# Tuning an antibody against a DeoR family regulator

The target is a DeoR family transcriptional regulator, possibly a single domain of it.

Target sequence: MSARDRQQAIRRLFAQQPGPLRTGQVWQYCRAHGLAPCRATVRRDLEKLTARGVLRPEGPENARVYWLRFGGDR

The binder is an antibody Fv with two chains, VH and VL, each numbered sequentially rather than by an antibody scheme.

Starting design: VH: EVQLVESGGGLVQPGRSLTLSCGASGFTFSDSNMHWVRQAPGKGLEWVSGIRYDGSAIGYADSVKGRFIISRDNAKNSLYLHMRSLTAEDTALYYCAKYTITLDEGFTYDSYWGQGTLVTVSS VL: QSVLTQPPSVSAAPGQKVAISCSGSTSKLRNQYVSWYQQFPGTAPKLLLYDNKFRASGIPDRFSGSKSGTSATLGITGLQTGDEAVYFCSTLDLSKDKWLFGGGTKLTVL

Modelled complex:
């Protein structure tokens, strides 16, 4: 499964459940679909999606949650 | 327990307006995307409109765009559908609906629907 | 017009199995996840399957789903008279910001 396919699946998750979601919760979704080997892969994806304006983060690093940003599911 | 209760349906003449309401309880309404889905008598399901949890994004089916306005009031846990220029094609049972993805140990998905409120557009 | 095409009806005897198809225009369904809903007369739809193959809470494993390319399939084995209902496929079209439903398939158990 490519990183593109995984990140698109994460976008689809947020289109249906816009937040708040922790890295561990997104990891549970990815693990159930066989999309990622570990939590760290998902954390990097969430950081990339945040940098691209798809998601907005909220809270300190140890309690960070993510929300779908306006139009971010497109 | 999640509850969605629609109201405001009734018999109206073509060309008139009507506002539907959906009262929500049993979950954090301000965290949920919400939708209206309708079903004409004896017909299939048709998504009408959806609104993001914070009101920042709205979608409409082509059949209602320009005539219907979805809105929400998170302080009142309420979802609305303002319908203008009604025609017989708008006759349907209107559902307030959402879906929830729970991500704890594993992954589950559920949908929640109200009982529906009937709108009949007839001369 | 519905983007998702389902047969209008299917039937089989109790204890048998059926498959209900859902096909879309090629580009849209290929990269979309499909959900399935069950609706009994006079009631709201109930989620059966989501993300092509996962069962909703309380749904027995005789309900199954798969997706290949532009086609999705709901399979029901060990048919019971209580399975008689209308079944809808559904997808979220992210490109158009729409929640799409198929036309529905009426299952008759004879």
């Amino acid at each position: 499964m490519s990183a593109r396919d995984r990140q698109q699946a994460i976008r689809r998750l947020f289109a249906q459940q816009p937040g708040p979601l922790r890295t561990g919760q997104v990891w549970q979704y990815c693990r159930a679909h066989g999309l990622a080997p570990c939590r760290a892969t998902v954390r990097r994806d969430l950081e990339k999606l945040t940098a691209r304006g798809v998601l907005r983060p909220e809270g300190p690093e140890n309690a960070r949650v993510y929300w779908l940003r306006f139009g971010g599911d497109r | 327990e999640v509850q969605l209760v629609e109201s405001g349906g009734g018999l109206v003449q073509p060309g008139r307006s009507l506002t539907l309401s959906c009262g929500a309880s049993g979950f954090t309404f301000s965290d949920s995307n919400m939708h209206w889905v309708r079903q004409a008598p004896g017909k299939g399901l048709e998504w009408v409109s959806g609104i993001r949890y914070d009101g920042s994004a709205i979608g409409y089916a082509d059949s209602v765009k320009g005539r219907f306005i979805i809105s929400r009031d998170n302080a009142k846990n309420s979802l609305y559908l303002h319908m203008r220029s009604l025609t017989a094609e708008d006759t349907a049972l209107y559902y307030c609906a959402k879906y929830t993805i729970t991500l704890d140990e594993g992954f589950t998905y559920d949908s929640y629907w109200g009982q529906g409120t009937l709108v009949t557009v007839s001369s | 017009q519905s983007v998702l095409t389902q047969p209008p009806s299917v039937s089989a005897a109790p204890g048998q199995k059926v498959a209900i198809s859902c096909s879309g225009s090629t580009s849209k369904l290929r990269n979309q996840y499909v959900s399935w809903y069950q609706q009994f007369p006079g009631t709201a739809p109930k989620l059966l399957l989501y993300d092509n193959k996962f069962r909703a809470s309380g749904i027995p494993d005789r309900f199954s789903g798969s997706k290949s390319g532009t086609s999705a399939t709901l399979g029901i084995t060990g048919l019971q008279t209580g399975d008689e209902a209308v079944y809808f496929c559904s997808t979220l079209d992210l490109s158009k910001d729409k929640w799409l439903f198929g036309g529905g398939t009426k299952l008759t158990v004879l």

The target site combines helical residues (including R12, Q16, Y29 and H33), a loop running from Q17 to L21, and a patch around W67, F70 and D73. All structures here, and all verdicts on whether a replacement helps, hurts or preserves binding, are computed rather than measured.

## Round 1: VH D104L, VH G106Q and VL D51M

In terms of predicted binding, VH D104L, VH G106Q and VL D51M together are neither a gain nor a loss, so the start remains the running best.

In CDR-H3, both old residues only graze target Q28. VH L104 now hydrogen-bonds to it through the backbone, while VH Q106 finds no lasting partner. In CDR-L2, VL M51 packs against target Y29 and H33 but gives up the aspartate's hydrogen bonds to them. Neighbouring VL Y50 gains a hydrogen bond to target H33, which may compensate.

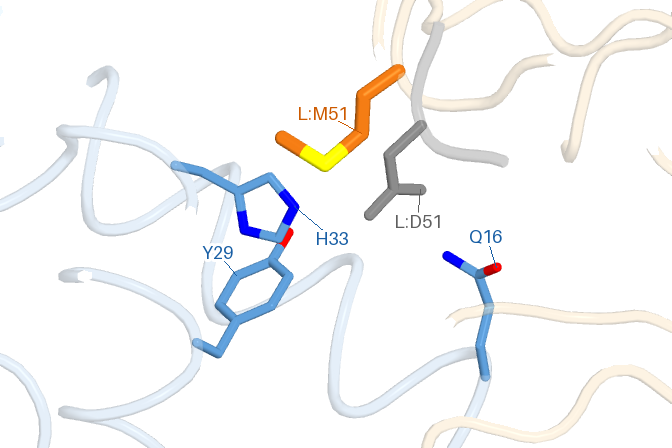
VL D51M near target Q16, Y29 and H33, with the old side chain gray, the new one orange and target residues blue. These views use one predicted model apiece and draw its polar contacts as dashes; some don't hold up in repeat predictions, and the text doesn't count them.

## Round 2: VL D51I

When it comes to VL D51I, predicted binding gets much worse.

No reliable pose emerges. Isoleucine cannot form the aspartate's hydrogen bonds to target Y29 and H33, but neither could methionine. Perhaps a stiff, branched side chain fits less easily than a flexible one, although methionine's companion replacements cloud the comparison.

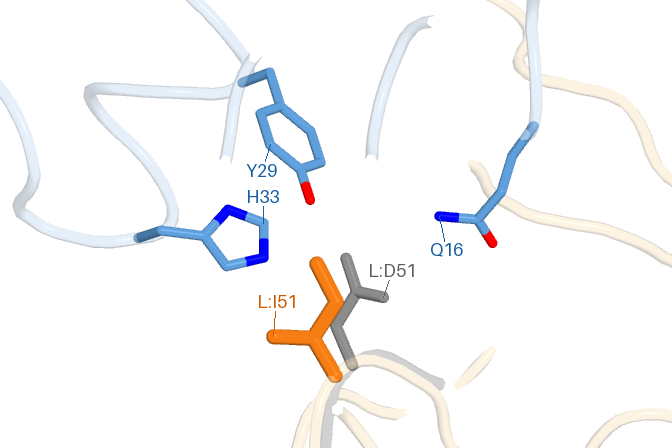
VL D51I laid onto the earlier pose, near target Q16, Y29 and H33.

## Round 3: VH I101S

With VH I101S installed, the antibody is predicted to be a far inferior binder.

The isoleucine in CDR-H3 packs against target Q16 and Q17, and the serine variant cannot be placed with confidence. A small polar side chain probably leaves too much of this space empty.

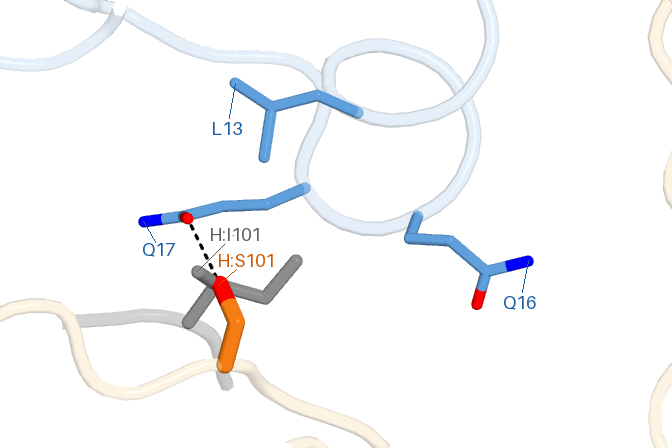
VH I101S near target L13, Q16 and Q17.

## Round 4: VL F54H

For predicted binding, VL F54H is a large step backward from the running best.

The phenylalanine in CDR-L2 rests against target H33. Histidine keeps a flat ring, yet yields no dependable pose, suggesting that this contact prefers a larger, less polar surface.

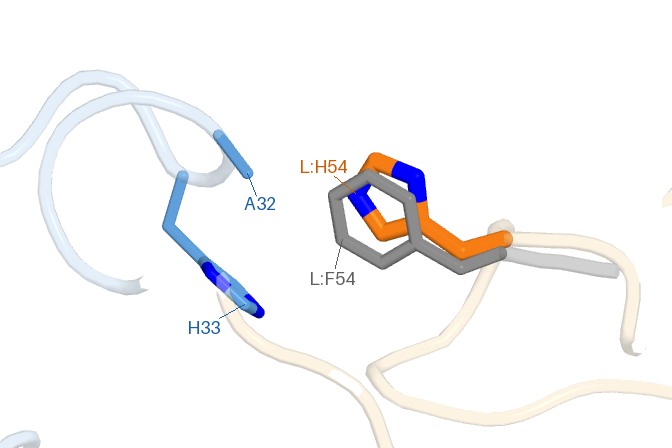
VL F54H laid onto the earlier pose, near target A32 and H33.

## Round 5: VH L103F and VL D51A

With VH L103F and VL D51A, modelled binding gets much worse.

The pose becomes uncertain. VH L103 in CDR-H3 packs on target L21 and Q25, where a rigid ring might crowd the fit. Alanine at VL 51 offers neither aspartate's hydrogen bonds nor methionine's reach. Either replacement could be responsible.

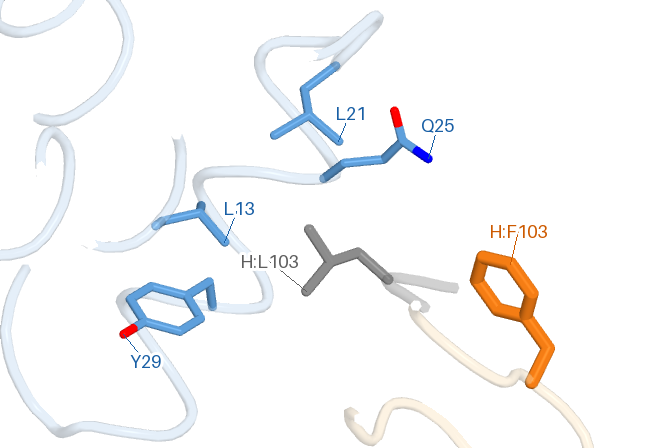
VH L103F laid onto the earlier pose, near target L13, L21, Q25 and Y29.

## Round 6: VH D31S, VH I101N and VL L94D

Carrying VH D31S, VH I101N and VL L94D, the antibody is expected to be a far poorer binder.

No convincing complex forms in the model. VH D31 in CDR-H1 only brushes target P18, G19, P20 and W67, whereas the other replacements remove hydrophobic packing: VH I101 against target Q16 and Q17, and VL L94 in CDR-L3 against target R12. Aspartate beside arginine looks attractive, but any benefit fails to rescue this combination. Asparagine at VH 101 echoes the serine result, without isolating the cause.

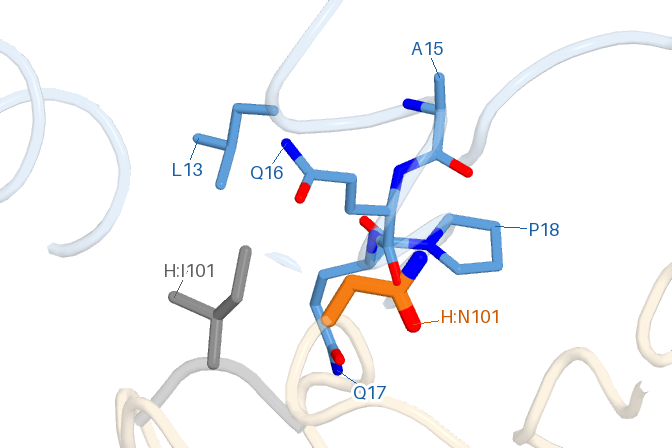
VH I101N laid onto the earlier pose, near target L13, A15, Q16, Q17 and P18.

## Round 7: VH D104L and VL Y33V

In predicted binding, VH D104L with VL Y33V falls far behind the running best.

Again there is no trustworthy pose. VL Y33 in CDR-L1 packs on target R12 and H33, a span that valine is probably too short to cover. Since VH D104L was tolerated within round 1's combination, the lost tyrosine is the likelier culprit.

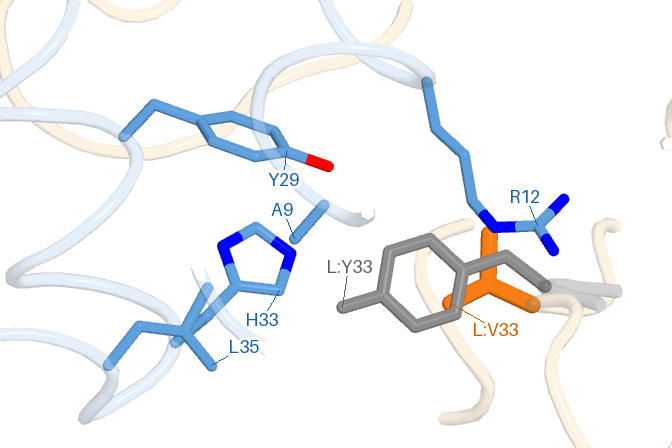
VL Y33V laid onto the earlier pose, near target A9, R12, Y29, H33 and L35.

## Round 8: VH S56R

As for VH S56R, predicted binding stays about where it was, and serine is kept.

Both residues pack against target F70 from CDR-H2. Arginine's extra length and charge find no new partner, so this position seems permissive.

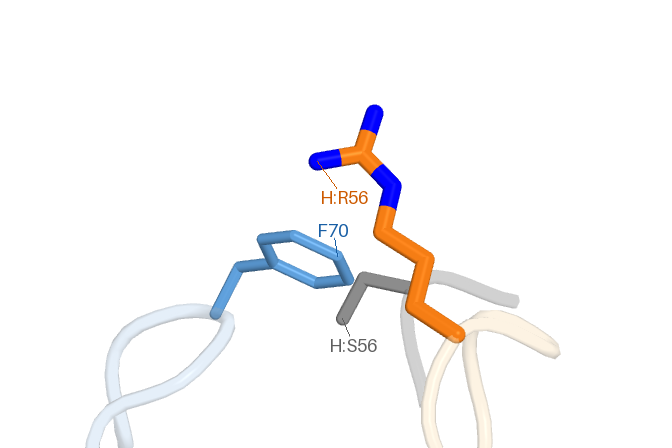
VH S56R beside target F70.

## Round 9: VL N31Q

With VL N31Q in place, the antibody is predicted to be a roughly equivalent binder, and the running best stands.

The asparagine in CDR-L1 makes a backbone hydrogen bond to target R12, while glutamine has no persistent contact. That bond apparently contributes little by itself.

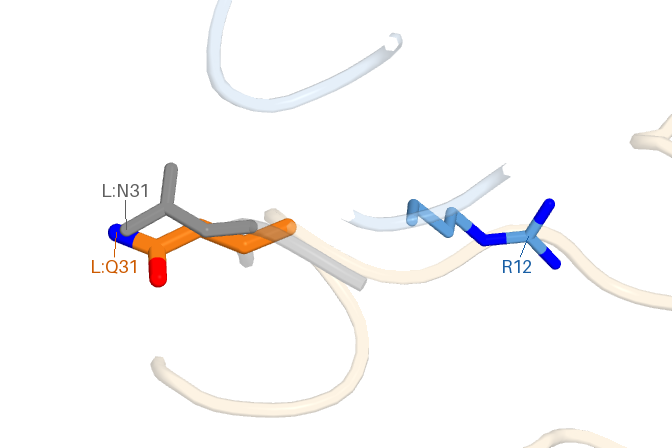
VL N31Q beside target R12.

## Round 10: VH I101Y

In terms of predicted binding, VH I101Y is a large improvement and becomes the running best.

Where isoleucine packed on target Q16 and Q17, tyrosine reaches target L13 and Y29 and makes a backbone hydrogen bond to Q17. The surrounding contacts shift too. VH T100 and D104 gain hydrogen bonds to target Q17 and Q25 respectively, and VH D31 settles against target W67. Meanwhile VH Y109 lets go of target Q16, and VH L103 leaves target L21.

Taken with serine and asparagine, this suggests that the position rewards hydrophobic bulk: an aromatic ring can fill space between the target's helices that shorter side chains miss.

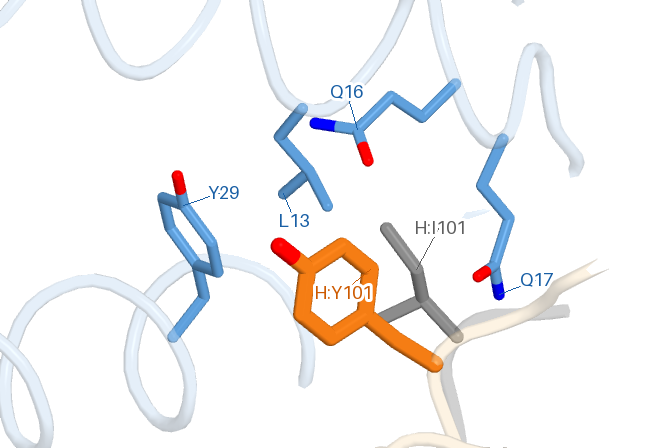
VH I101Y near target L13, Q16, Q17 and Y29.

## Round 11: VH F107M and VL L94I

When VH F107M and VL L94I are added, predicted binding gets better, and both carry forward.

Each keeps its partners: target Y29, A32 and H33 for VH 107 in CDR-H3, and target R12 and A15 for VL 94. Nearby, VH G106 gains a backbone hydrogen bond to target Q28, and VL Y33 packs on target R12. Reshaping these hydrophobic side chains may let the loops sit more snugly, but neither can claim the credit alone.

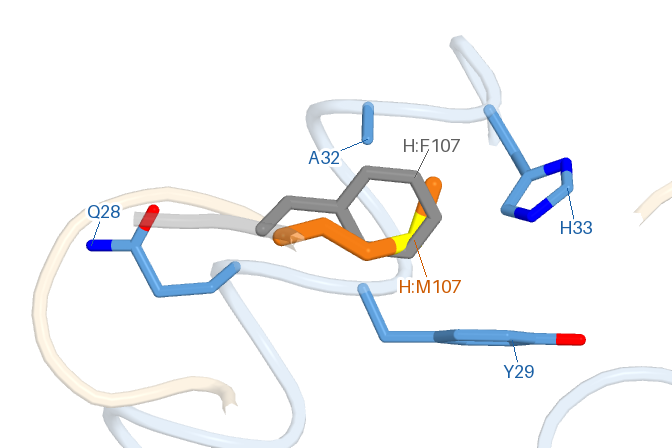
VH F107M near target Q28, Y29, A32 and H33.

## Round 12: VH D31N and VH S111A

With VH D31N and VH S111A installed, the antibody is modelled as an essentially equivalent binder, and the pair is not adopted.

Asparagine retains the aspartate's packing on target W67 but loses target P20, so the negative charge appears dispensable. VH 111 in CDR-H3 has no stable target contact either way.

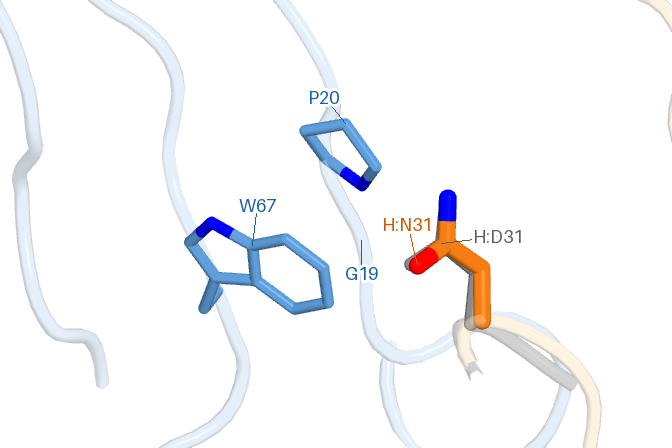
VH D31N near target G19, P20 and W67.

## Round 13: VH R52K, VH Y53F and VL Y33V

For predicted binding, VH R52K, VH Y53F and VL Y33V are a step backward from the running best.

In CDR-H2, lysine trades the arginine's salt bridge with target D73 for a hydrogen bond to the backbone of target A15. VH F53 keeps target P18 but loses W67 and, lacking a hydroxyl, the hydrogen bond to L68's backbone. VL V33 abandons the packing on target R12 and H33 and a hydrogen bond to H33, while VL N31 also releases R12. The blame cannot be divided, though valine at VL 33 again accompanies a decline.

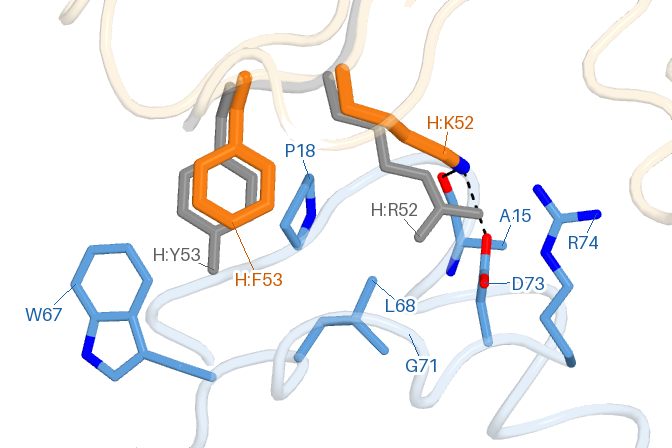
VH Y53F and VH R52K near target A15, P18, W67, L68, G71, D73 and R74.

## Round 14: VH D31N, VH Y53N and VL K98A

With VH D31N, VH Y53N and VL K98A, computed binding gets better, giving a new running best with all three.

The contacts do not explain this gain. VH N31 keeps target W67 and drops P20, as before. VH N53 keeps target P18 but loses W67 and L68, and VL 98 in CDR-L3 has no regular contact before or after. Because phenylalanine lost the same contacts at VH 53, those losses seem an unlikely sole cause of round 13's decline.

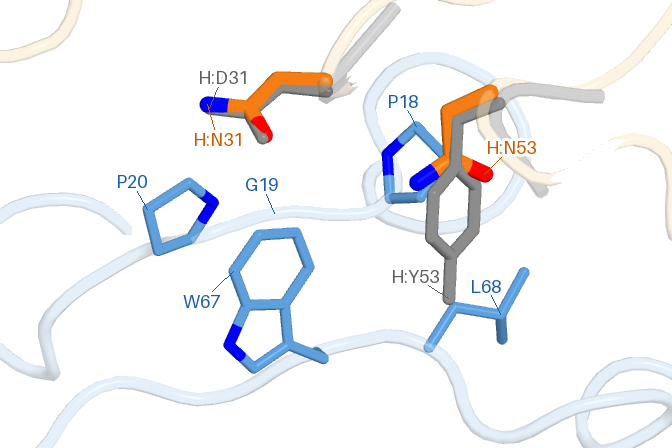
VH D31N and VH Y53N near target P18, G19, P20, W67 and L68.

## Round 15: VH G55D

With VH G55D installed, the antibody is predicted to bind about equally well, and glycine stays.

Neither residue at this CDR-H2 position engages the target, so the added charge presumably faces solvent.

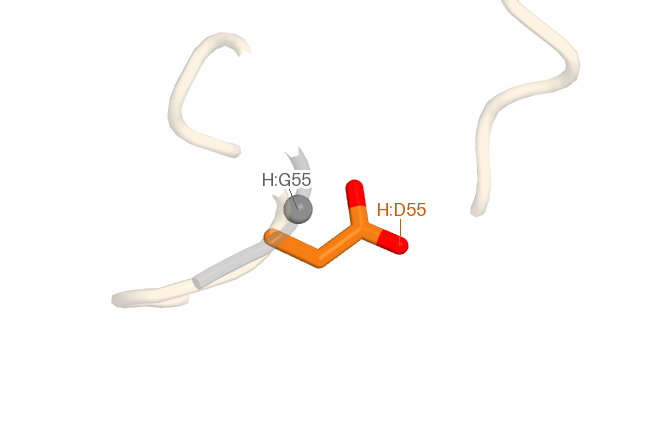
VH G55D, with no target residue close enough to be drawn.

## What this target wants

The best design overall comes from round 14 and carries VH D31N, Y53N, I101Y and F107M with VL L94I and K98A. It is predicted to bind far better than the start, with a confidently modelled interface.

Final design: VH: EVQLVESGGGLVQPGRSLTLSCGASGFTFSNSNMHWVRQAPGKGLEWVSGIRNDGSAIGYADSVKGRFIISRDNAKNSLYLHMRSLTAEDTALYYCAKYTYTLDEGMTYDSYWGQGTLVTVSS VL: QSVLTQPPSVSAAPGQKVAISCSGSTSKLRNQYVSWYQQFPGTAPKLLLYDNKFRASGIPDRFSGSKSGTSATLGITGLQTGDEAVYFCSTLDISKDAWLFGGGTKLTVL

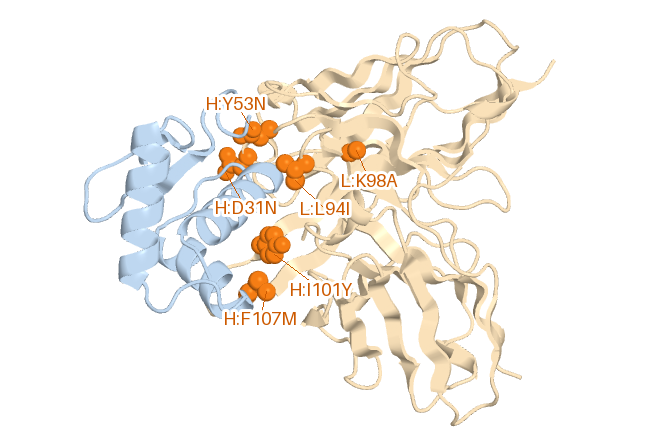
The final complex, with the target pale blue, the binder pale orange and side chains that differ from the start as orange spheres.

The predictions favor, above all, tyrosine at VH 101, packed against target L13 and Y29. Around it, they favor hydrophobic coverage of the helices, with leucine at VH 103 and the jointly introduced methionine at VH 107 and isoleucine at VL 94. Target H33 is best surrounded by aromatic VL Y33 and F54 and hydrogen-bonding VL D51.

The favored design also keeps hydrogen bonds from VH N33 and CDR-H3, plus salt bridges from VH R52 to target D73 and VL D97 to target R74, though none is tested alone. VH 55, VH 56 and VL 31 appear tolerant, and VH 53 need not be aromatic.

The predictions argue against small polar residues at VH 101, isoleucine at VL 51, histidine at VL 54 and, less cleanly, valine at VL 33.